Interviewer: The target is a Pseudomonadota lipoprotein with a Yx(FWY)xxD motif, or possibly one domain of it.

Its sequence is: MGSVILLMSCASYSGSGGNSGAILTDDQGMTLYTFDRDPAEQSACNGTCAAKWPPYLRGSEDRTADGLSLIKRDDGTEQWAINGKALYRWAADTKPGDRTGDNVGGVWHVVPLDGDSSIKAY

The starting antibody Fv is: VH: QVQLQQSGAEVKKPGESLKISCEASGYSFTDYFIGWVRQMPGKGLEWMGIIDPENLKARYSPPFQGQVTITADRSITTAYLEWSSLKASDTAMYYCARQSFVDSDDDLDPWGQGTLVTVSS VL: DIQMTQSPDSLAVSLGERATINCESSQTLRLRYVDGSFLAWYQQKPGQPPKLLISWGSKLASGVPDRFSGSGSGTSFTLTISSLQAEDVAVYYCQQDRGAPITFGQGTRLEIK

Backbone model:
Amino acid sequence: MGSVILLMSCASYSGSGGNSGAILTDDQGMTLYTFDRDPAEQSACNGTCAAKWPPYLRGSEDRTADGLSLIKRDDGTEQWAINGKALYRWAADTKPGDRTGDNVGGVWHVVPLDGDSSIKAY
Amino acid sequence: QVQLQQSGAEVKKPGESLKISCEASGYSFTDYFIGWVRQMPGKGLEWMGIIDPENLKARYSPPFQGQVTITADRSITTAYLEWSSLKASDTAMYYCARQSFVDSDDDLDPWGQGTLVTVSS
Amino acid sequence: DIQMTQSPDSLAVSLGERATINCESSQTLRLRYVDGSFLAWYQQKPGQPPKLLISWGSKLASGVPDRFSGSGSGTSFTLTISSLQAEDVAVYYCQQDRGAPITFGQGTRLEIK
């Protein structure tokens, strides 16, 4: 019995993947997403893309830099990033816990967390 | 100017393999995605899946997962839709369409002219 | 999956008259932060591939005549042709891109009465 497997099972049976599938959110519990076409340390999502997928900006809430970094957008605002990938919200999510942006177009993804408590998650 | 040119109509028997093509021109091939859409005779449109030609990663709508393979060749700016073993129920018109997630709406524009695939015993 | 239902399945409209096609989604297609909707309209003329008409619920695609318009929000949407032309004979499809997979309505066939 691998400790890794047991830990994931102990987190939740019906949600073994659910607890081990904890995902990155903002401090209000809204899901954050990455975009496959973003270059490392950059955002390619501007204009109408950013209207659908609002950038998760520095100063829009009380967030520390624990496990996150900042990238600079063309307009001078700073956007939070994880592992060099810019973070976004999804305009179709209406409440905390929604993850309706996952796999939209095959190129938008939730950010799975691997149990590290340094990054806030659900 | 931007064009998607599909390969010609195919008449096949059940169990045969098939690979149809969609050649893009008039734009930078890796800047946009290519989606595939099925239209069964007398029926509506079904989104099958999409490929990112930059990383060659394909994603599928659930009914098509494991049923077809979407690929691309950047050197000839061409996307492909492939069956390893055709069924009579694969008889349909197949369209490719360009799809953007960066600087425009996610809408399908433009579309290829279509490839009619007929599978009959 | 988000279900898209069009009505009517077919309609016949006299030249120069108004044609109205409805589309209903099983979930809201509202954009939370801006005006617009996760909805597009396509026209498929006989023997031709589909062609984009409307994006964002109401934004006309390039080259589309202004007799075409899109309206609605939430779960209920309308495509309107203000003065039907002979060239408008086609099947019309709505399409959502709010959720994976992308889905289309079943289509509405428009004919000249």
């Amino acid at each position: 019995m691998g400790s890794v497997i047991l830990l994931m099972s102990c987190a939740s049976y019906s949600g073994s993947g659910g607890n081990s599938g904890a995902i990155l959110t903002d401090d209000q519990g809204m899901t954050l997403y990455t975009f496959d076409r973003d270059p490392a340390e950059q955002s390619a999502c501007n204009g109408t893309c950013a209207a659908k997928w609002p950038p998760y900006l520095r100063g829009s809430e009380d967030r520390t830099a624990d496990g996150l970094s900042l990238i600079k957008r063309d307009d001078g605002t700073e956007q939070w990033a994880i592992n060099g990938k810019a973070l976004y919200r999804w305009a179709a999510d209406t409440k905390p816990g929604d993850r309706t942006g996952d796999n939209v177009g095959g190129v938008w993804h939730v950010v799975p967390l691997d149990g590290d408590s340094s990054i806030k998650a659900y | 100017q931007v064009q998607l040119q599909q390969s010609g109509a195919e008449v096949k028997k059940p169990g045969e393999s098939l690979k149809i093509s969609c050649e893009a021109s008039g734009y930078s091939f890796t800047d946009y995605f290519i989606g595939w859409v099925r239209q069964m005779p007398g029926k509506g449109l079904e989104w099958m899946g999409i490929i990112d030609p930059e990383n060659l990663k394909a994603r599928y709508s659930p009914p098509f997962q494991g049923q077809v393979t979407i690929t691309a060749d950047r050197s000839i700016t061409t996307a492909y839709l492939e069956w390893s073993s055709l069924k009579a129920s694969d008889t349909a018109m197949y369209y490719c369409a360009r799809q953007s997630f960066v600087d425009s709406d996610d809408d399908l524009d433009p579309w290829g002219q279509g490839t009619l695939v007929t599978v009959s015993s | 999956d988000i279900q898209m239902t069009q009505s009517p399945d077919s309609l016949a409209v006299s030249l120069g008259e108004r044609a109205t096609i409805n589309c209903e989604s099983s979930q809201t297609l509202r954009l939370r932060y801006v005006d617009g909707s996760f909805l597009a309209w396509y026209q498929q003329k006989p023997g031709q591939p589909p062609k984009l008409l409307i994006s964002w619920g109401s934004k006309l695609a390039s080259g589309v005549p202004d007799r075409f318009s899109g309206s609605g929000s939430g779960t209920s949407f309308t495509l309107t042709i203000s003065s039907l032309q002979a060239e408008d004979v086609a099947v019309y499809y709505c399409q959502q891109d709010r959720g994976a997979p992308i889905t289309f309505g079943q289509g509405t066939r428009l004919e000249i009465k």

Where is the site?

Designer: It spans a helical patch around K52 and loops carrying R37, A91 and G105. Every structure and binding effect here is predicted, with no binder made or tested. H: and L: mark the antibody's heavy and light chains, each numbered sequentially; target residues have no prefix.

Interviewer: Assess whether H:D52→Q/H:D105→N damages binding. In CDR-H2, H:D52 forms a salt bridge with R37; in CDR-H3, H:D105 grazes T48.

Designer: It does; predicted binding suffers badly, and no reliable pose emerges. Glutamine lacks the charge that pairs with R37, which may matter here, but either mutation could be responsible.

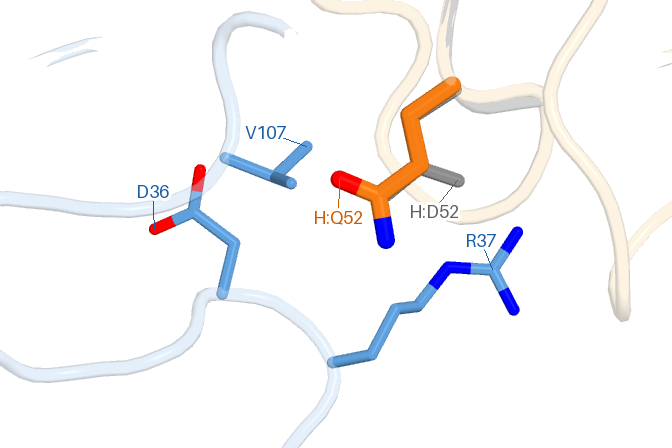
H:D52→Q near R37 and V107, with the old side chain gray, the new orange and target residues blue. Throughout, dashed lines are the polar contacts of just the one model drawn; the text follows the consensus of the predictions, so the two can differ.

Interviewer: Does H:D103→P/H:D105→G/L:F38→V compromise recognition? Both aspartates skim T48, while L:F38 in CDR-L1 lies against K52, W90, A91 and A92.

Designer: Yes, modelled recognition is severely compromised, leaving the placement uncertain. Valine probably cannot fill the ring's space, and proline and glycine may reshape CDR-H3.

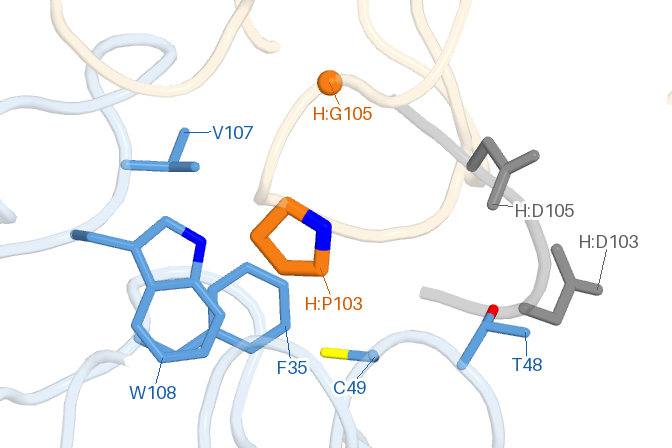
H:D103→P/H:D105→G near T48 and C49.

Interviewer: What is expected of H:P53→L/H:E54→Y/H:F101→Y? H:P53 grazes R37, H:E54 pairs with its charge, and H:F101 in CDR-H3 contacts F35, G105 and V107.

Designer: Binding is likely comparable, so the start remains the working design. Leucine still grazes R37, H:Y54 rests against it, and H:Y101 meets V104 and G105. Aromatic packing may offset the lost salt bridge.

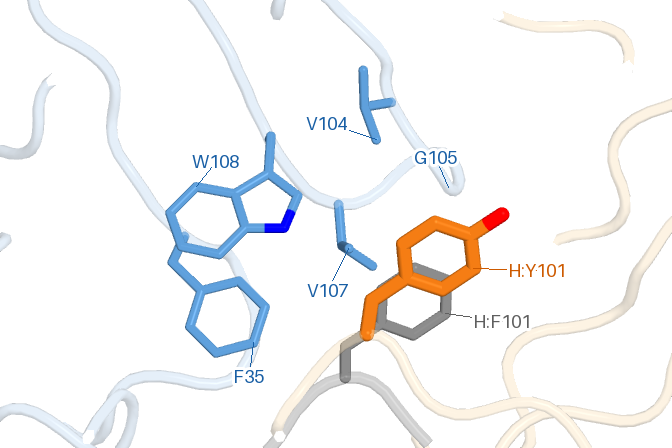
H:F101→Y among F35, V104, G105 and V107.

Interviewer: Assess whether H:D52→R/H:V102→I/L:W56→E damages binding. H:D52 pairs with R37, H:V102 touches F35 and A44, and L:W56 in CDR-L2 covers T48 and K52.

Designer: It doesn't; computed binding is stable, though the mutant is not kept. H:R52 contacts V107, isoleucine skims it, and glutamate hydrogen-bonds to T48. New contacts from H:D31's backbone to R37 and from L:R32 to T94 may compensate for the salt bridge.

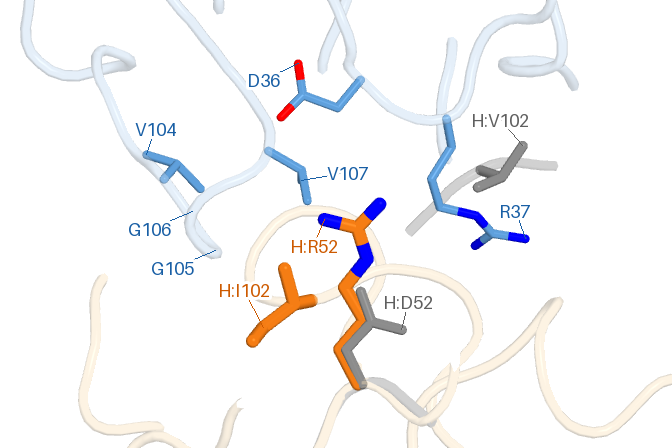
H:V102→I/H:D52→R near R37 and V107.

Interviewer: Does H:T30→N/H:D31→S/L:G99→Y compromise recognition? In CDR-H1, H:T30's backbone hydrogen-bonds to R37, which H:D31 grazes. L:G99 in CDR-L3 skims T100 and V104.

Designer: Yes, predicted recognition falls sharply, with no dependable pose. Tyrosine may be too bulky for the glycine's place, though its effect is not isolated.

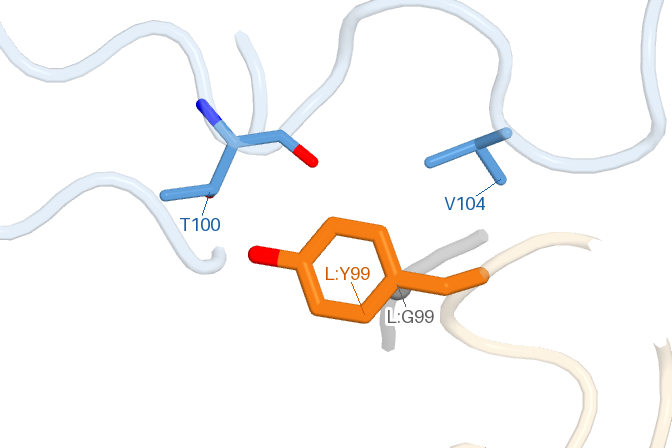
L:G99→Y beside T100 and V104.

Interviewer: Report the expected outcome of L:Y33→R/L:V34→P/L:F38→H. In CDR-L1, L:Y33 contacts P54 and A91, L:V34 meets A51, and L:F38 covers K52 and W90 through A92.

Designer: Likely much impaired relative to the working design, without a convincing pose. Two aromatic contacts become more polar, and proline may distort their loop.

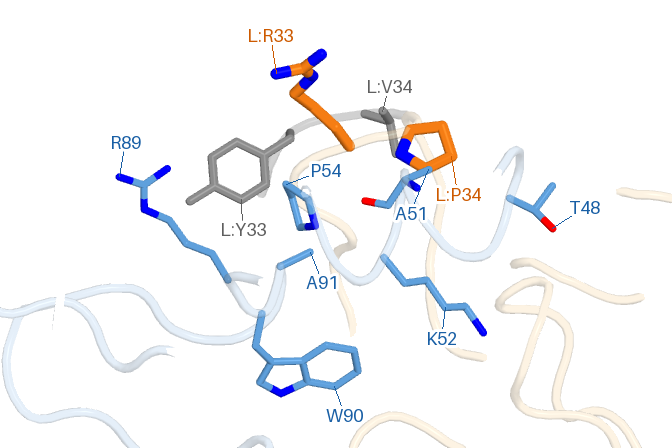
L:Y33→R/L:V34→P near A51, P54 and A91.

Interviewer: Assess whether H:F101→L/L:R98→Y damages binding. H:F101 touches F35, G105 and V107; L:R98 in CDR-L3 hydrogen-bonds to A92's backbone.

Designer: It does; modelled binding suffers heavily, and the pose is unresolved. Losing the ring and arginine's hydrogen bond could loosen both chains' hold.

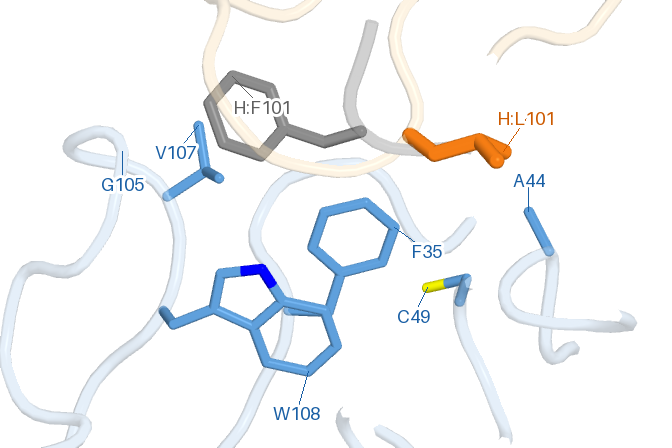
H:F101→L near F35, G105 and V107.

Interviewer: Does L:Y33→V/L:V34→Y/L:A100→K compromise recognition? L:Y33 meets P54 and A91, L:V34 meets A51, and L:A100 brushes D102 through V104.

Designer: Yes, computed recognition is far poorer, with no trustworthy placement. A ring moved one position along may not replace the original packing, and lysine may add crowding.

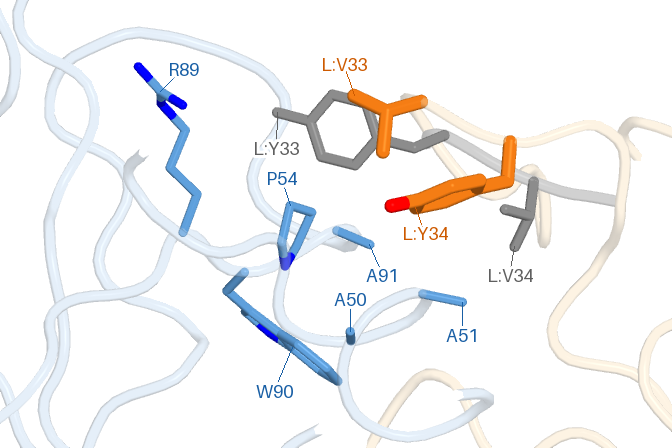
L:Y33→V/L:V34→Y near A51, P54 and A91.

Interviewer: What is expected of H:R59→L/H:D103→T? H:R59 in CDR-H2 hydrogen-bonds to H109 and G106's backbone; H:D103 grazes T48.

Designer: Binding is likely improved, and this becomes the working design. The pose shifts: leucine rests on G105, threonine skims T48 and C49, and H:F101's backbone hydrogen-bonds to W108. Neutral side chains may better suit these uncharged surfaces.

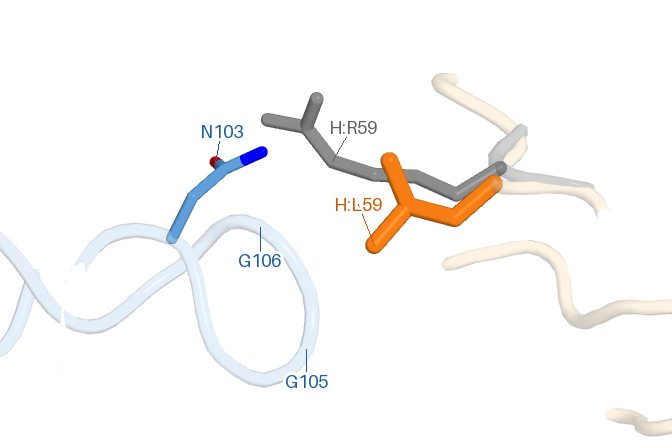
H:R59→L beside G105 and G106.

Interviewer: Assess whether H:V102→D/L:Y33→L damages binding. H:V102 now contacts F35 and R37, and L:Y33 contacts P54, R89 and A91.

Designer: It does; predicted binding suffers greatly, with no settled pose. Burying a charge beside F35 may be costly, as may losing tyrosine's flat face.

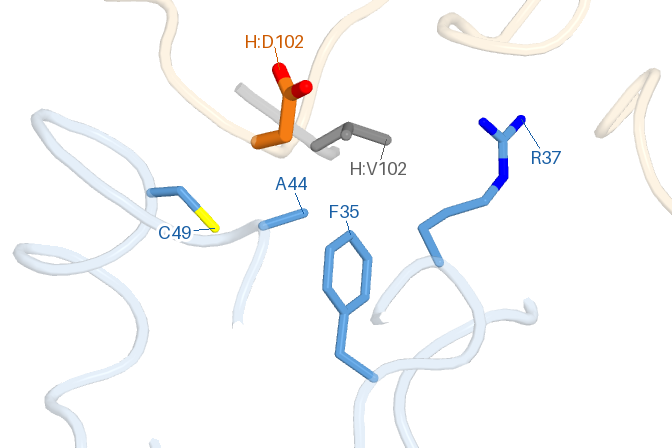
H:V102→D near F35 and R37.

Interviewer: Does H:E54→Y/L:L31→M/L:R32→V compromise recognition? H:E54 touches R37, and L:L31 touches K52 and A91. L:R32 contacts M30 and hydrogen-bonds to the backbones of A91 and T94.

Designer: No, modelled recognition improves, and all three carry forward. Tyrosine lies against R37, methionine against K52, and valine against A91 and T94, keeping the backbone bond to A91. L:Y33 also gains W90, so better packing is a plausible reason.

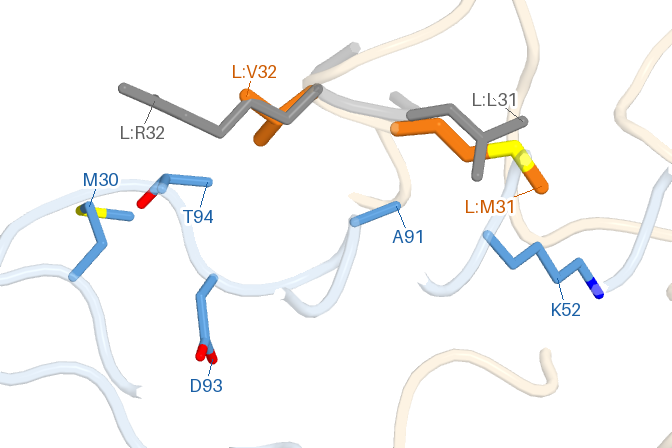
L:R32→V/L:L31→M near K52, A91 and T94.

Interviewer: Report the expected outcome of H:P53→Q/L:V32→S/L:Y33→M. H:P53 has no lasting contact, L:V32 meets A91 and T94, and L:Y33 covers P54 and R89 through A91.

Designer: Likely impaired relative to the working design. Glutamine stays unengaged, methionine only brushes P54 and R89, and H:I50 loses G105. Serine adds hydrogen bonds to the A91 and D93 backbones, apparently too little to repay the lost packing.

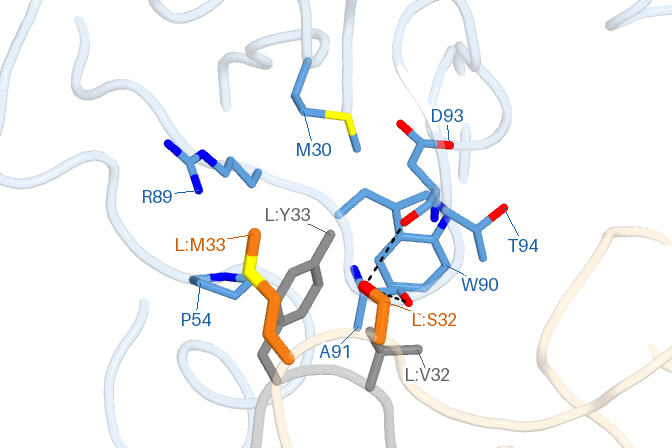
L:V32→S/L:Y33→M near P54, A91 and D93.

Interviewer: Assess whether H:Y54→W/L:R30→A/L:V32→R damages binding. H:Y54 rests on R37, L:R30 grazes A91, and L:V32 touches A91 and T94.

Designer: It doesn't; computed binding improves, making this the working design. Tryptophan stays on R37 and alanine near A91, while the restored arginine regains M30 and its bond to T94's backbone. That reach and the broader ring may outweigh H:I50 losing G105.

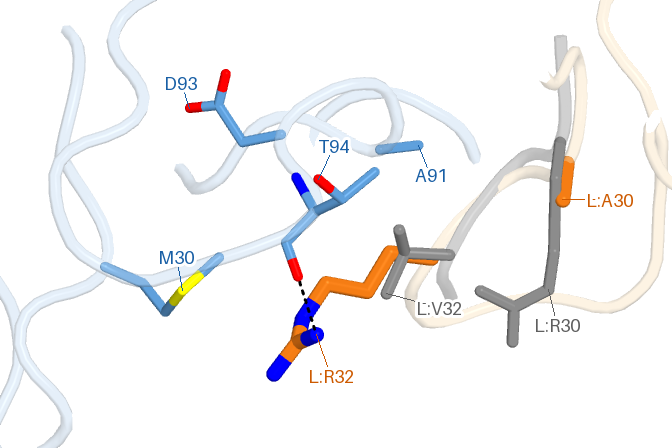
L:V32→R/L:R30→A near M30, A91 and T94.

Interviewer: Does H:D105→N/L:R32→A/L:R98→K compromise recognition? H:D105 has no persistent contact, L:R32 engages M30, A91 and T94, and L:R98 bonds to A92's backbone.

Designer: Yes, predicted recognition is compromised. Alanine holds only A91, and lysine touches A92 without the hydrogen bond. Arginine's reach and bonding geometry seem to matter beyond its charge.

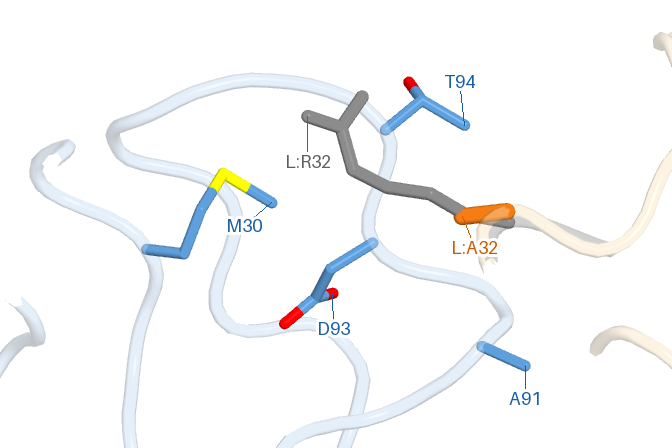
L:R32→A near M30, A91 and T94.

Interviewer: What is expected of H:F33→W/H:T103→A/L:Y33→L? H:F33 in CDR-H1 contacts G105 and V107, H:T103 has no regular partner, and L:Y33 covers P54 and R89 through A91.

Designer: Binding is likely far weaker, with the pose in doubt. Leucine again removes the tyrosine ring, although tryptophan could also crowd the G105 loop.

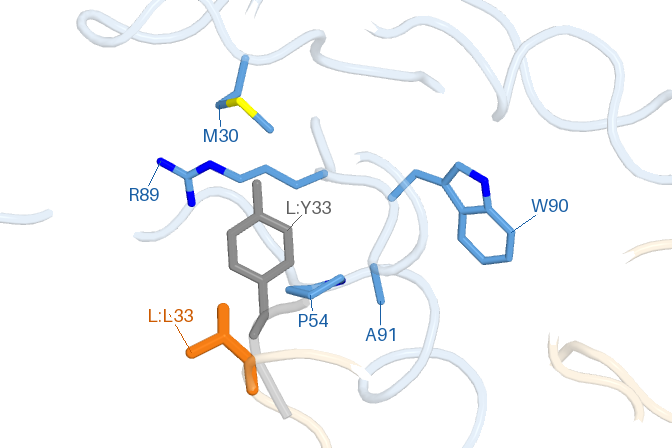
L:Y33→L beside P54, R89 and W90.

Interviewer: Assess whether H:L59→I/H:D105→P/L:Y33→R damages binding. H:L59 rests on G105, H:D105 lacks a stable contact, and L:Y33 fills the same patch by P54.

Designer: It does; modelled binding suffers severely, and no clear pose forms. Arginine may be repelled by R89, and proline may strain CDR-H3.

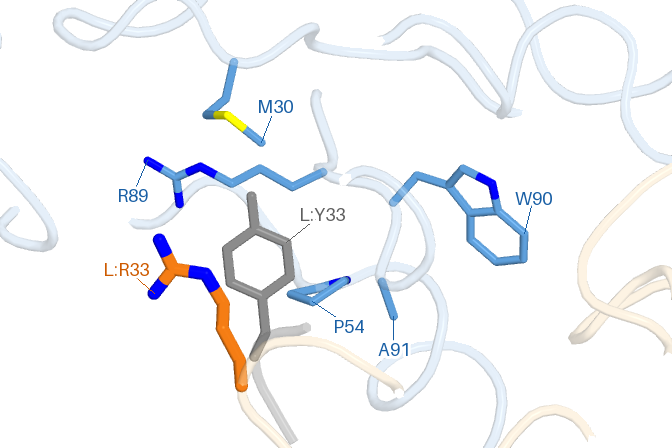
L:Y33→R beside P54, R89 and A91.

Interviewer: Does H:S100→D/H:V102→W/H:D106→E compromise recognition? In CDR-H3, H:S100 has no consistent contact, H:V102 now touches C49, and H:D106 forms a salt bridge with K52.

Designer: No, computed recognition improves, and the mutant is kept. Neither new acid steadily engages the target, but tryptophan covers V104 and G105 while its backbone hydrogen-bonds to W53. Backbone bonds also form from H:F101 to W108 and from H:T103 to T48 and C49, suggesting that a better-seated loop outweighs the lost salt bridge.

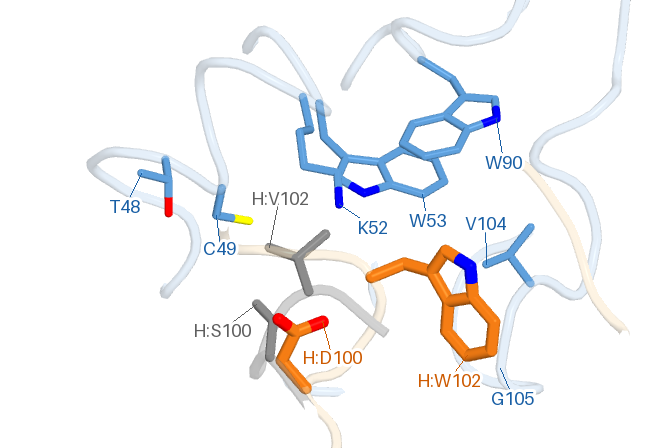
H:V102→W/H:S100→D near W53, V104 and G105.

Interviewer: Which design is best overall?

Designer: This last one, with a confidently modelled interface and far better predicted binding than the start. It carries H:E54→W/H:R59→L/H:S100→D/H:V102→W/H:D103→T/H:D106→E/L:R30→A/L:L31→M.

Its sequence is: VH: QVQLQQSGAEVKKPGESLKISCEASGYSFTDYFIGWVRQMPGKGLEWMGIIDPWNLKALYSPPFQGQVTITADRSITTAYLEWSSLKASDTAMYYCARQDFWTSDEDLDPWGQGTLVTVSS VL: DIQMTQSPDSLAVSLGERATINCESSQTLAMRYVDGSFLAWYQQKPGQPPKLLISWGSKLASGVPDRFSGSGSGTSFTLTISSLQAEDVAVYYCQQDRGAPITFGQGTRLEIK

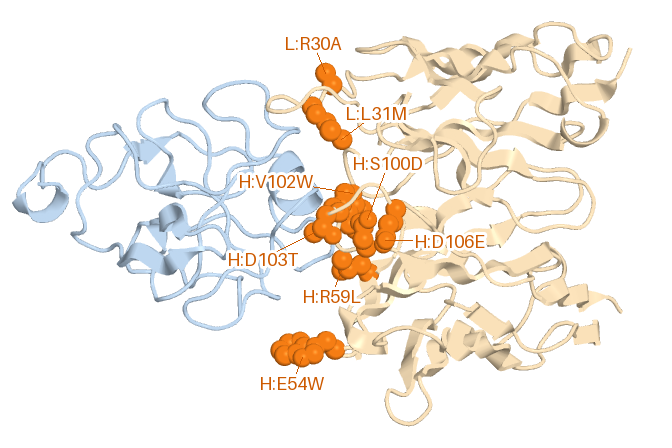
The final complex, with the target pale blue, the binder pale orange and side chains differing from the start as orange spheres.

Interviewer: What does this target want from a binder?

Designer: On the light chain, the predictions favor aromatic rings at L:Y33 and L:F38 against the surface around W90 and A91, with arginines at L:R32 and L:R98 bonding to the target's backbone. L:W56 and L:D97 supply packing and a countercharge for K52.

On the heavy chain, they favor the acid H:D52 and the broad ring of H:W54 at R37, and hydrophobic H:F33, H:L59 and H:W102 around G105. H:F101's ring lies against F35, and the small, neutral H:T103 sits by C49, both adding backbone hydrogen bonds.

They disfavor replacing the light-chain rings, especially L:Y33, and trading packing for small polar groups. Bulk at L:G99 and charge at H:W102 also look risky. Because every mutant combines mutations, each single-position preference remains an inference.